# Reshaping a nanobody against a DUF4268 protein

A glutamate on a β-strand places a negative charge beside a patch of phenylalanines in this target, a DUF4268 domain-containing protein from Bacillota. The binder was a 119-residue nanobody. All structures and binding outcomes were computed, not measured.

Target sequence: MFFRKKADEEMLKFFWAWFEQNEEWIIATSKTDRMAVVNAVDEKLSPAFACYHVEIEFQLGYNDGHGEFFFFDLNKRALRKDAEKLASLMPAKLQQNWTFIIEH

Starting nanobody: QVKLEESGGGLVQAGRSLRLSCAASEHILDFFNMGWFRQAPGKERESVAVISSGDDSTSYADSVKGRFTISRDNAKKTLYLQMNSLKPEDTAVYYCAALNERRNRAFSWGQGTQVTVSS

Folding the sequences together gives this model.
Amino acid sequence: MFFRKKADEEMLKFFWAWFEQNEEWIIATSKTDRMAVVNAVDEKLSPAFACYHVEIEFQLGYNDGHGEFFFFDLNKRALRKDAEKLASLMPAKLQQNWTFIIEH
Amino acid sequence: QVKLEESGGGLVQAGRSLRLSCAASEHILDFFNMGWFRQAPGKERESVAVISSGDDSTSYADSVKGRFTISRDNAKKTLYLQMNSLKPEDTAVYYCAALNERRNRAFSWGQGTQVTVSS
Repeated sequence: MFFRKKADEEMLKFFWAWFEQNEEWIIATSKTDRMAVVNAVDEKLSPAFACYHVEIEFQLGYNDGHGEFFFFDLNKRALRKDAEKLASLMPAKLQQNWTFIIEH
Repeated sequence: QVKLEESGGGLVQAGRSLRLSCAASEHILDFFNMGWFRQAPGKERESVAVISSGDDSTSYADSVKGRFTISRDNAKKTLYLQMNSLKPEDTAVYYCAALNERRNRAFSWGQGTQVTVSS
């Protein structure tokens, strides 16, 4: 019996809680030190995907009062399902300022 | 989704120049590394030039170094490829692409513009 790869849902929730708590820092730092933001997001998000054997790929930015968060499913069905789960867990307050986008 | 549209292709004599343009939706040039790729008939698509979203650093395929220049104008939301000293071997469909930062993997493409260089 093979276990299907599945992201750790509690860690996904923890990621969004962290993101919401640190939103001001993320927005401000994205303009001056984008890699610091990328490293912080990676630190909080990647553990939820530890069951996968590839690094997750994402990119985010904030322009004109609105943020975009791109998550790349790498054309893997299981990873896309977990990306959709991650999107579904995004707090409503964050959705006012951020659009979550799943790309290939 | 990211939207990209190329223009500026055409028929040109060897030794002459062309400038390709790529119109990008919204803030794509601010977010993503951007690249020009090309595909000649019967060949795989290959990278020609890449420009970084952060510091505008560039890289080029060896076959085009010194002849081609990638640039961008974020105010006009346009990516450019200046192609000088064109050769028949530069004949291809040229594509603009958005690249993810972490691996420079192209995830979005324009429709392509044909460049034909006659001898």

Numbering is sequential along each chain, without an antibody scheme. Initially, the binder's arginine-rich CDR3 loop met that glutamate, target Glu57, and its acidic neighbours, while CDR1 phenylalanines lay against target Phe70. Each variant was built from and compared with the working design, the best binder so far.

## 1. G54D, N100G, N104G

Binder Asn100 hydrogen-bonded to target Glu57 and rested on Phe72. Binder Gly54 grazed target Arg34, while the binder's Asn104 had no steady partner. With these substitutions, the nanobody was predicted to bind worse. No reliable pose emerged; the glycines may have loosened CDR3.

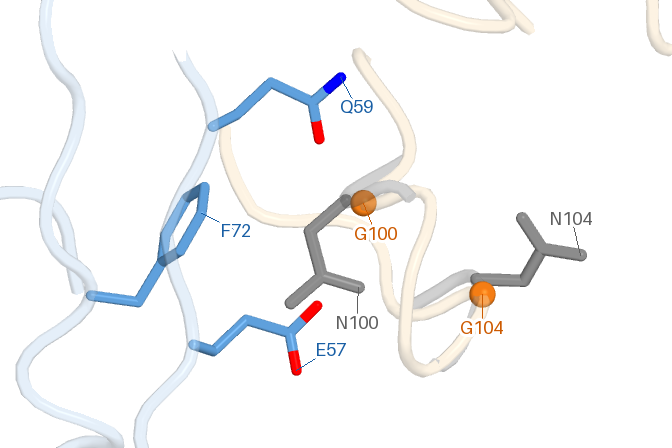
N100G and N104G near target Glu57 and Phe72, with old side chains gray, new ones orange and target residues blue. Here and below, any dashes link polar atoms that lie close in one sampled model; the text follows the consensus of the predictions, so the two can differ.

## 2. F32L, L99P, F107L

Binder Phe32 lay against target Gln59 and Phe70, Leu99 brushed target Gln59, and Phe107 covered target Phe72 and Glu103. Here, modelled binding got worse. The pose was uncertain, perhaps because aromatic packing was lost or proline constrained the backbone.

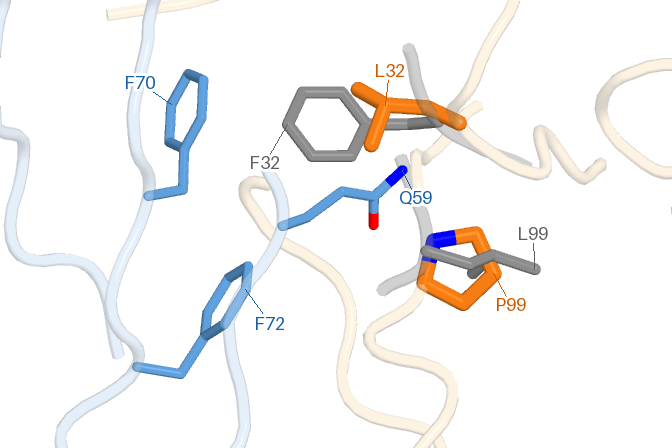
F32L and L99P, laid onto the earlier pose, near target Gln59, Phe70 and Phe72.

## 3. G54S, R102K, R105H

Binder Gly54 skimmed target Arg34. Arg102 formed salt bridges with target Asp42 and Glu55, and Arg105 with target Glu57; both also hydrogen-bonded to target backbone. The variant's predicted hold was weaker. Its contacts were unresolved, but lysine and histidine may poorly replace arginine's broad, charged hydrogen-bonding group.

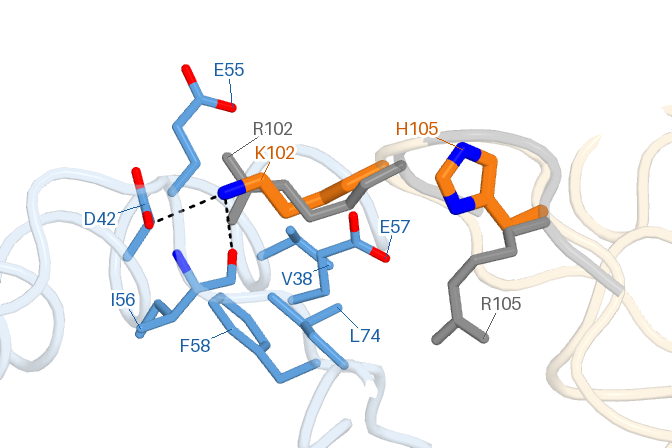
R102K and R105H with target Asp42, Glu55 and Glu57.

## 4. F32Y

This substitution added a hydroxyl to the binder ring touching target Gln59 and Phe70. All told, the variant was predicted to bind more weakly. It found no convincing pose, possibly because the hydroxyl was costly to bury.

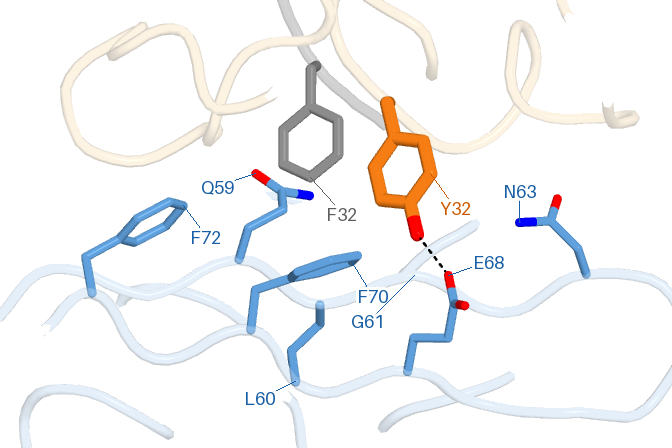
F32Y beside target Gln59, Phe70 and Phe72.

## 5. D30R, F32M, R103G

Binder Asp30 grazed target Asn63, Phe32 met target Gln59 and Phe70, and Arg103 formed a salt bridge with target Glu57. The prediction classed this variant as affinity-reducing. Without a dependable pose, the lost ring and altered charges both remained possible causes.

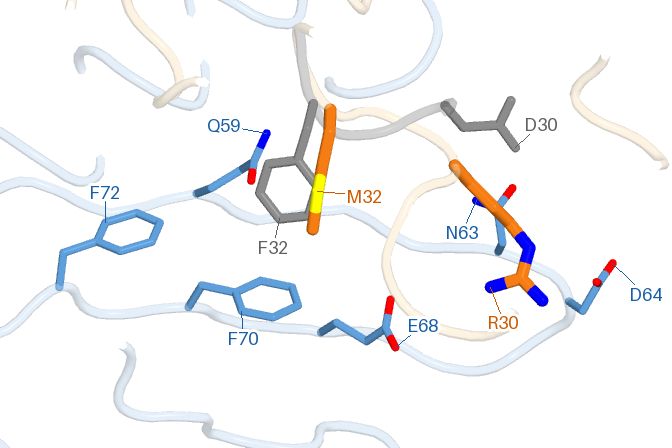
F32M and D30R near target Gln59, Asn63 and Phe70.

## 6. G54W, R102Y, F107W

Bulky rings replaced binder Gly54 near target Arg34, Arg102 at target Asp42 and Glu55, and Phe107 on target Phe72 and Glu103. Computed affinity turned out lower. No clear placement followed; crowding or lost salt bridges could be responsible.

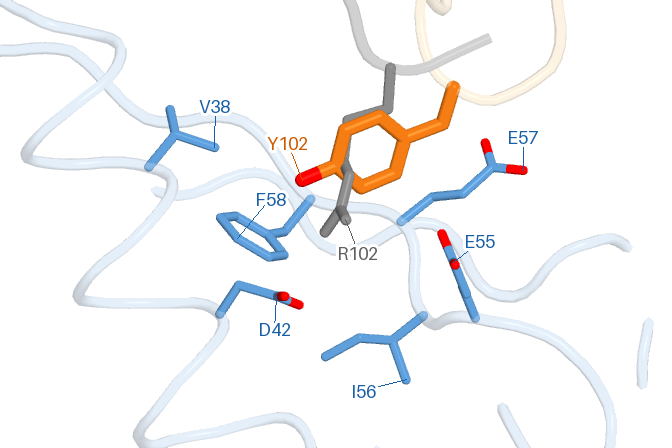
R102Y with target Val38, Asp42 and Glu55.

## 7. D30S, D56G, N100G

Binder Asp30 lightly touched target Asn63, Asp56 in CDR2 had no lasting contact, and Asn100 engaged target Glu57 and Phe72. With these changes, the binder was expected to bind worse. Its pose was unsettled, and glycine at position 100 may have left that target surface uncovered.

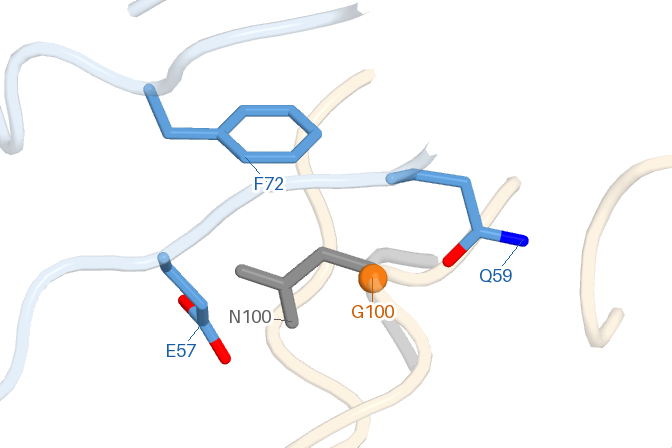
N100G beside target Glu57, Gln59 and Phe72.

## 8. F107V

A small, branched side chain replaced the binder ring lying on target Phe72 and Glu103. Predicted binding got far better, and this variant became the working design.

Val107 still touched target Phe72. Binder Val2 and Ile28 gained packing against target Phe70, and Asp30 gained a backbone hydrogen bond with target Arg34. In exchange, binder Asn100 left target Phe72, and Glu101 lost its salt bridge to target Arg34 and backbone bond to target Gln59. The smaller residue plausibly let the whole nanobody settle differently.

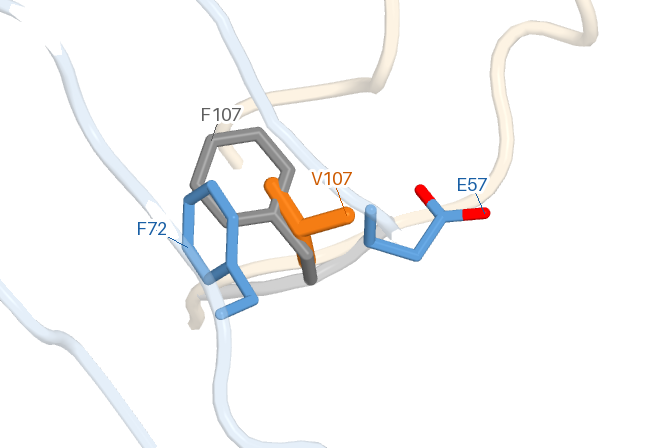
F107V near target Glu57 and Phe72, with the old binder laid onto the new pose.

## 9. F32S

Binder Phe32 now contacted target Phe72 as well as Gln59 and Phe70. With serine there, the modelled hold was far weaker. No trustworthy pose remained, suggesting that a small polar group could not fill the ring's hydrophobic seat.

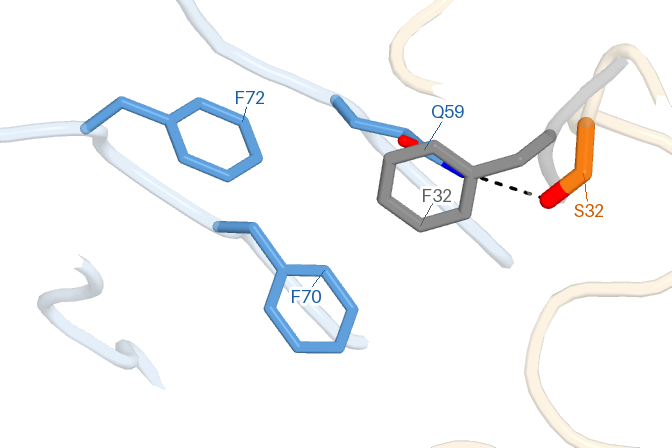
F32S with target Gln59, Phe70 and Phe72.

## 10. D30R, D56G, A106P

Binder Asp30 hydrogen-bonded to target Arg34 and Asn63, whereas binder Asp56 and Ala106 lacked steady contacts. Overall, the variant was predicted to bind far more weakly. Its placement was unclear. Arginine might have repelled target Arg34, or proline might have distorted CDR3.

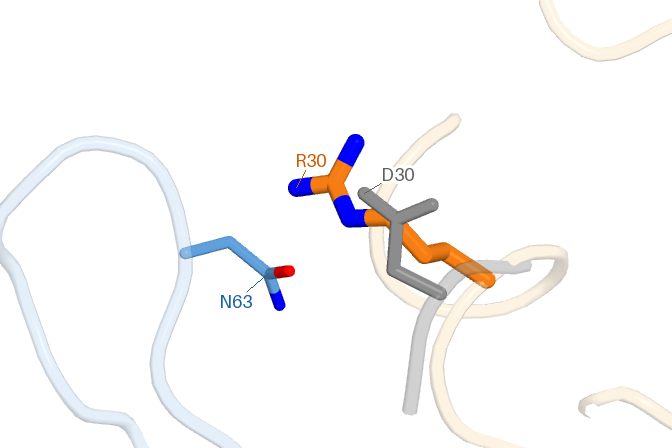
D30R beside target Asn63.

## 11. D30N, F31V, F32M

Binder Phe31 spread over target Gly61, Tyr62, Asn63, Glu68 and Phe70, with a backbone bond to Gln59. Its neighbour Asp30 bonded to target Arg34 and Asn63, and Phe32 met the target's phenylalanines. The combination was computed to be strongly affinity-reducing. No firm pose emerged; removing both rings probably stripped away much of CDR1's packing.

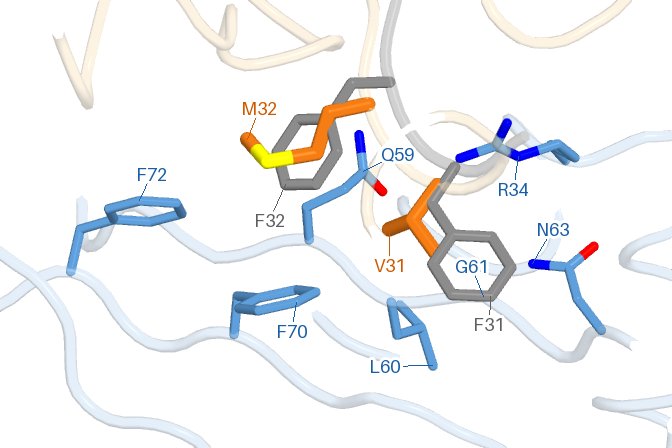
F31V and F32M near target Gln59, Gly61 and Phe70.

## 12. E26D, D30T, F32Y

Binder Glu26 sat near the like-charged target Glu68, Asp30 bonded to target Arg34 and Asn63, and Phe32 occupied the aromatic patch. Predicted affinity came out far lower. New contacts could not be assigned, though tyrosine's earlier result on its own suggests it contributed.

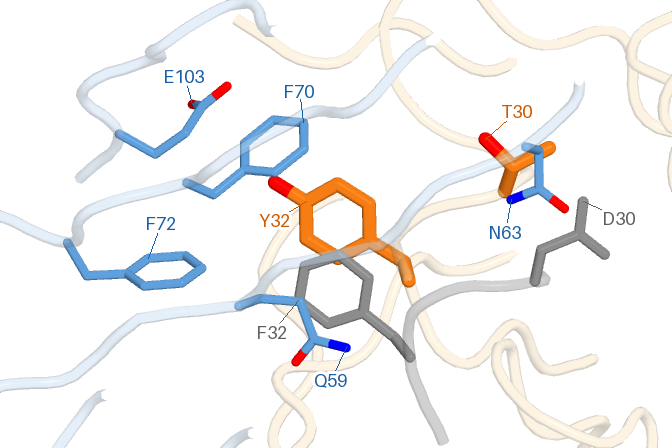
F32Y and D30T with target Gln59, Asn63 and Phe70.

## 13. S53T, N100D, R103A

Binder Ser53 brushed target Arg34, Asn100 hydrogen-bonded to target Glu57, and Arg103 paired with target Glu55. With these substitutions, the nanobody was expected to bind far worse. The pose was unreliable, but a more negative CDR3 would plausibly suit this acidic surface poorly.

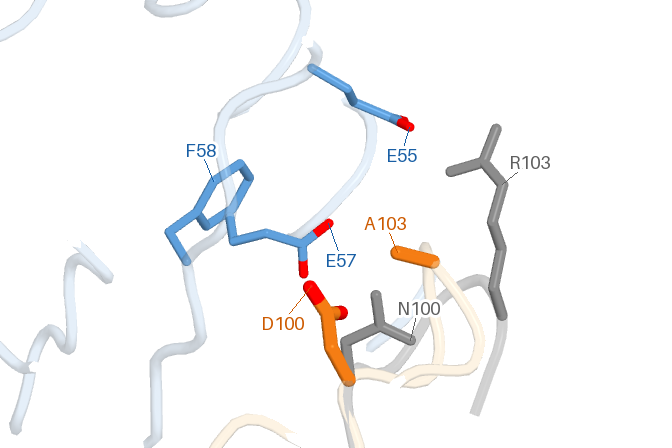
N100D and R103A, laid onto the earlier pose, near target Glu55 and Glu57.

## 14. F32L, S53A, R105N

Binder Phe32 rested on the aromatic patch, Ser53 skimmed target Arg34, and Arg105 formed a salt bridge with target Glu57. For this variant, modelled binding got much worse. No definite pose appeared, and losing the ring, the charge or both could explain the decline.

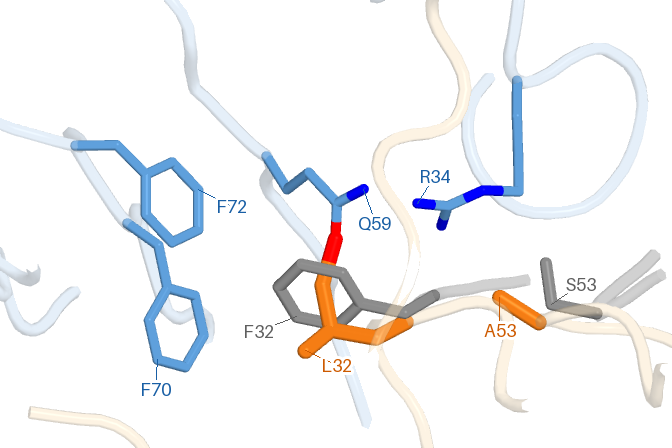
F32L and S53A with target Arg34, Phe70 and Phe72.

## 15. S53A, E101N, R103A

Binder Glu101 lay along the target helix at Arg34, Met35 and Val38 and hydrogen-bonded to target Gln59. Ser53 grazed target Arg34, and Arg103 paired with target Glu55. The variant's predicted hold was far weaker.

Asn101 kept the hydrogen bond but lost the helix packing, Ala103 only brushed target Glu57, and Ala53 still grazed target Arg34. Binder Arg105 gained packing on target Glu57, while Arg102 left target Met35. Reduced helix contact may have mattered.

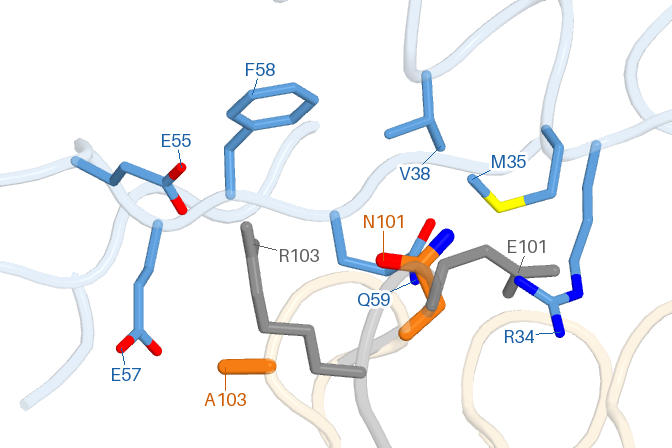
E101N and R103A near target Arg34, Val38, Glu55 and Gln59.

## 16. F31H, R102K, V107I

Binder Phe31 covered the strand around target Gly61, Arg102 bridged to target Asp42 and Glu55, and Val107 touched target Phe72. All told, the variant was computed to bind much more weakly. No credible pose showed why; even these conservative substitutions may have upset a close fit.

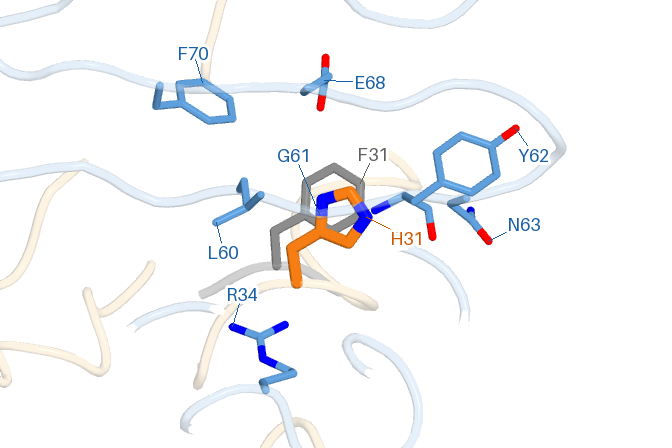
F31H beside target Gly61, Asn63 and Phe70.

## 17. E101G

This substitution removed the binder side chain spanning target Arg34, Met35, Val38 and Gln59. It was predicted to be strongly affinity-reducing. Gly101 merely grazed target Glu57. Binder Asn100 gained hydrogen bonds to target Phe58 and Gln59, but binder Val2, Ile28 and Asp30 all lost contacts. Glutamate's reach along the helix probably steadied the wider interface.

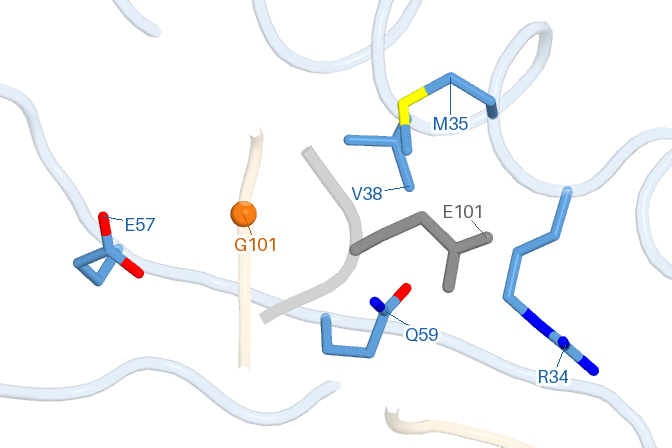
E101G with target Arg34, Met35, Val38 and Gln59.

## 18. G54S

Binder Gly54, in CDR2, had no steady target contact in the working design. Computed affinity with serine turned out lower. Ser54 also found no partner, while binder Glu101 lost its packing against target Val38. Direct contacts at position 54 did not explain the result.

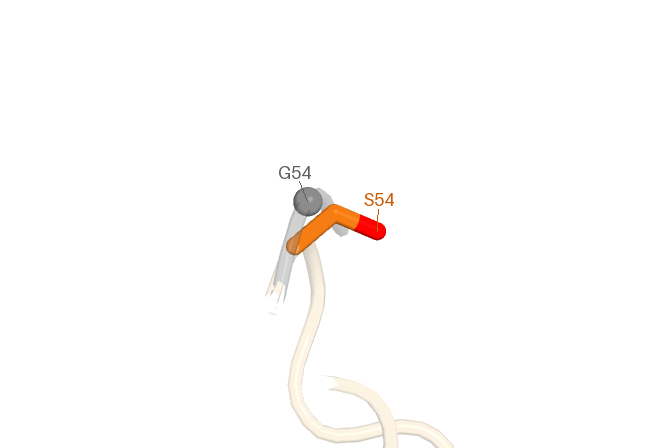
G54S, with no target residue close enough to draw.

## 19. D30S, N100L, R103H

Binder Asp30 hydrogen-bonded to target Arg34 and Asn63, Asn100 bonded to target Glu57, and Arg103 paired with target Glu55. With these substitutions, the nanobody was predicted to bind better, and all were carried forward.

Leu100 lay against target Glu57 and Phe72, while Ser30 and His103 only brushed target Arg34 and Glu55, respectively. Binder Glu101 now bonded to target Gln59 through backbone, and Arg102 left target Met35. Leucine's hydrophobic packing may have outweighed the lost polar contacts, although no variant isolated it.

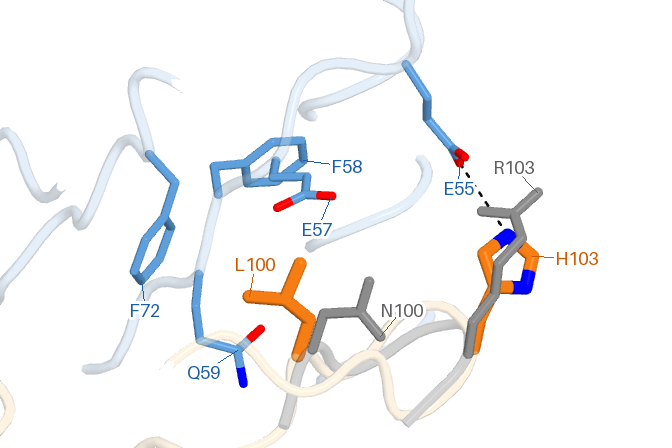
N100L and R103H near target Glu55, Glu57 and Phe72.

## The resulting design

The best design carried D30S, N100L, R103H and F107V. It had a confidently modelled interface and was predicted to bind far better than the starting nanobody.

Final sequence: QVKLEESGGGLVQAGRSLRLSCAASEHILSFFNMGWFRQAPGKERESVAVISSGDDSTSYADSVKGRFTISRDNAKKTLYLQMNSLKPEDTAVYYCAALLERHNRAVSWGQGTQVTVSS

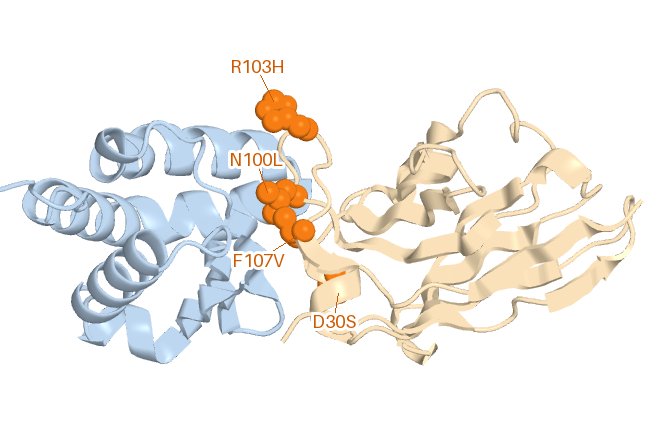
The final complex, with the target pale blue, the binder pale orange and side chains that differ from the start as orange spheres.

## What this target wants

The predictions favor phenylalanines at binder positions 31 and 32, covering the target strands around Gly61, Phe70 and Phe72. They favor a long glutamate at 101 against the helix, and arginines at 102 and 105 facing target Asp42, Glu55 and Glu57. Beside target Phe72, they prefer compact valine at 107 and, less certainly, leucine at 100. Single substitutions support the choices at 32, 101 and 107; the others rest on contacts and combined changes.

The predictions argue against replacing binder Phe32, even with tyrosine, shortening Glu101, or changing Gly54. More tentatively, they discourage adding glycine, proline or negative charge to CDR3.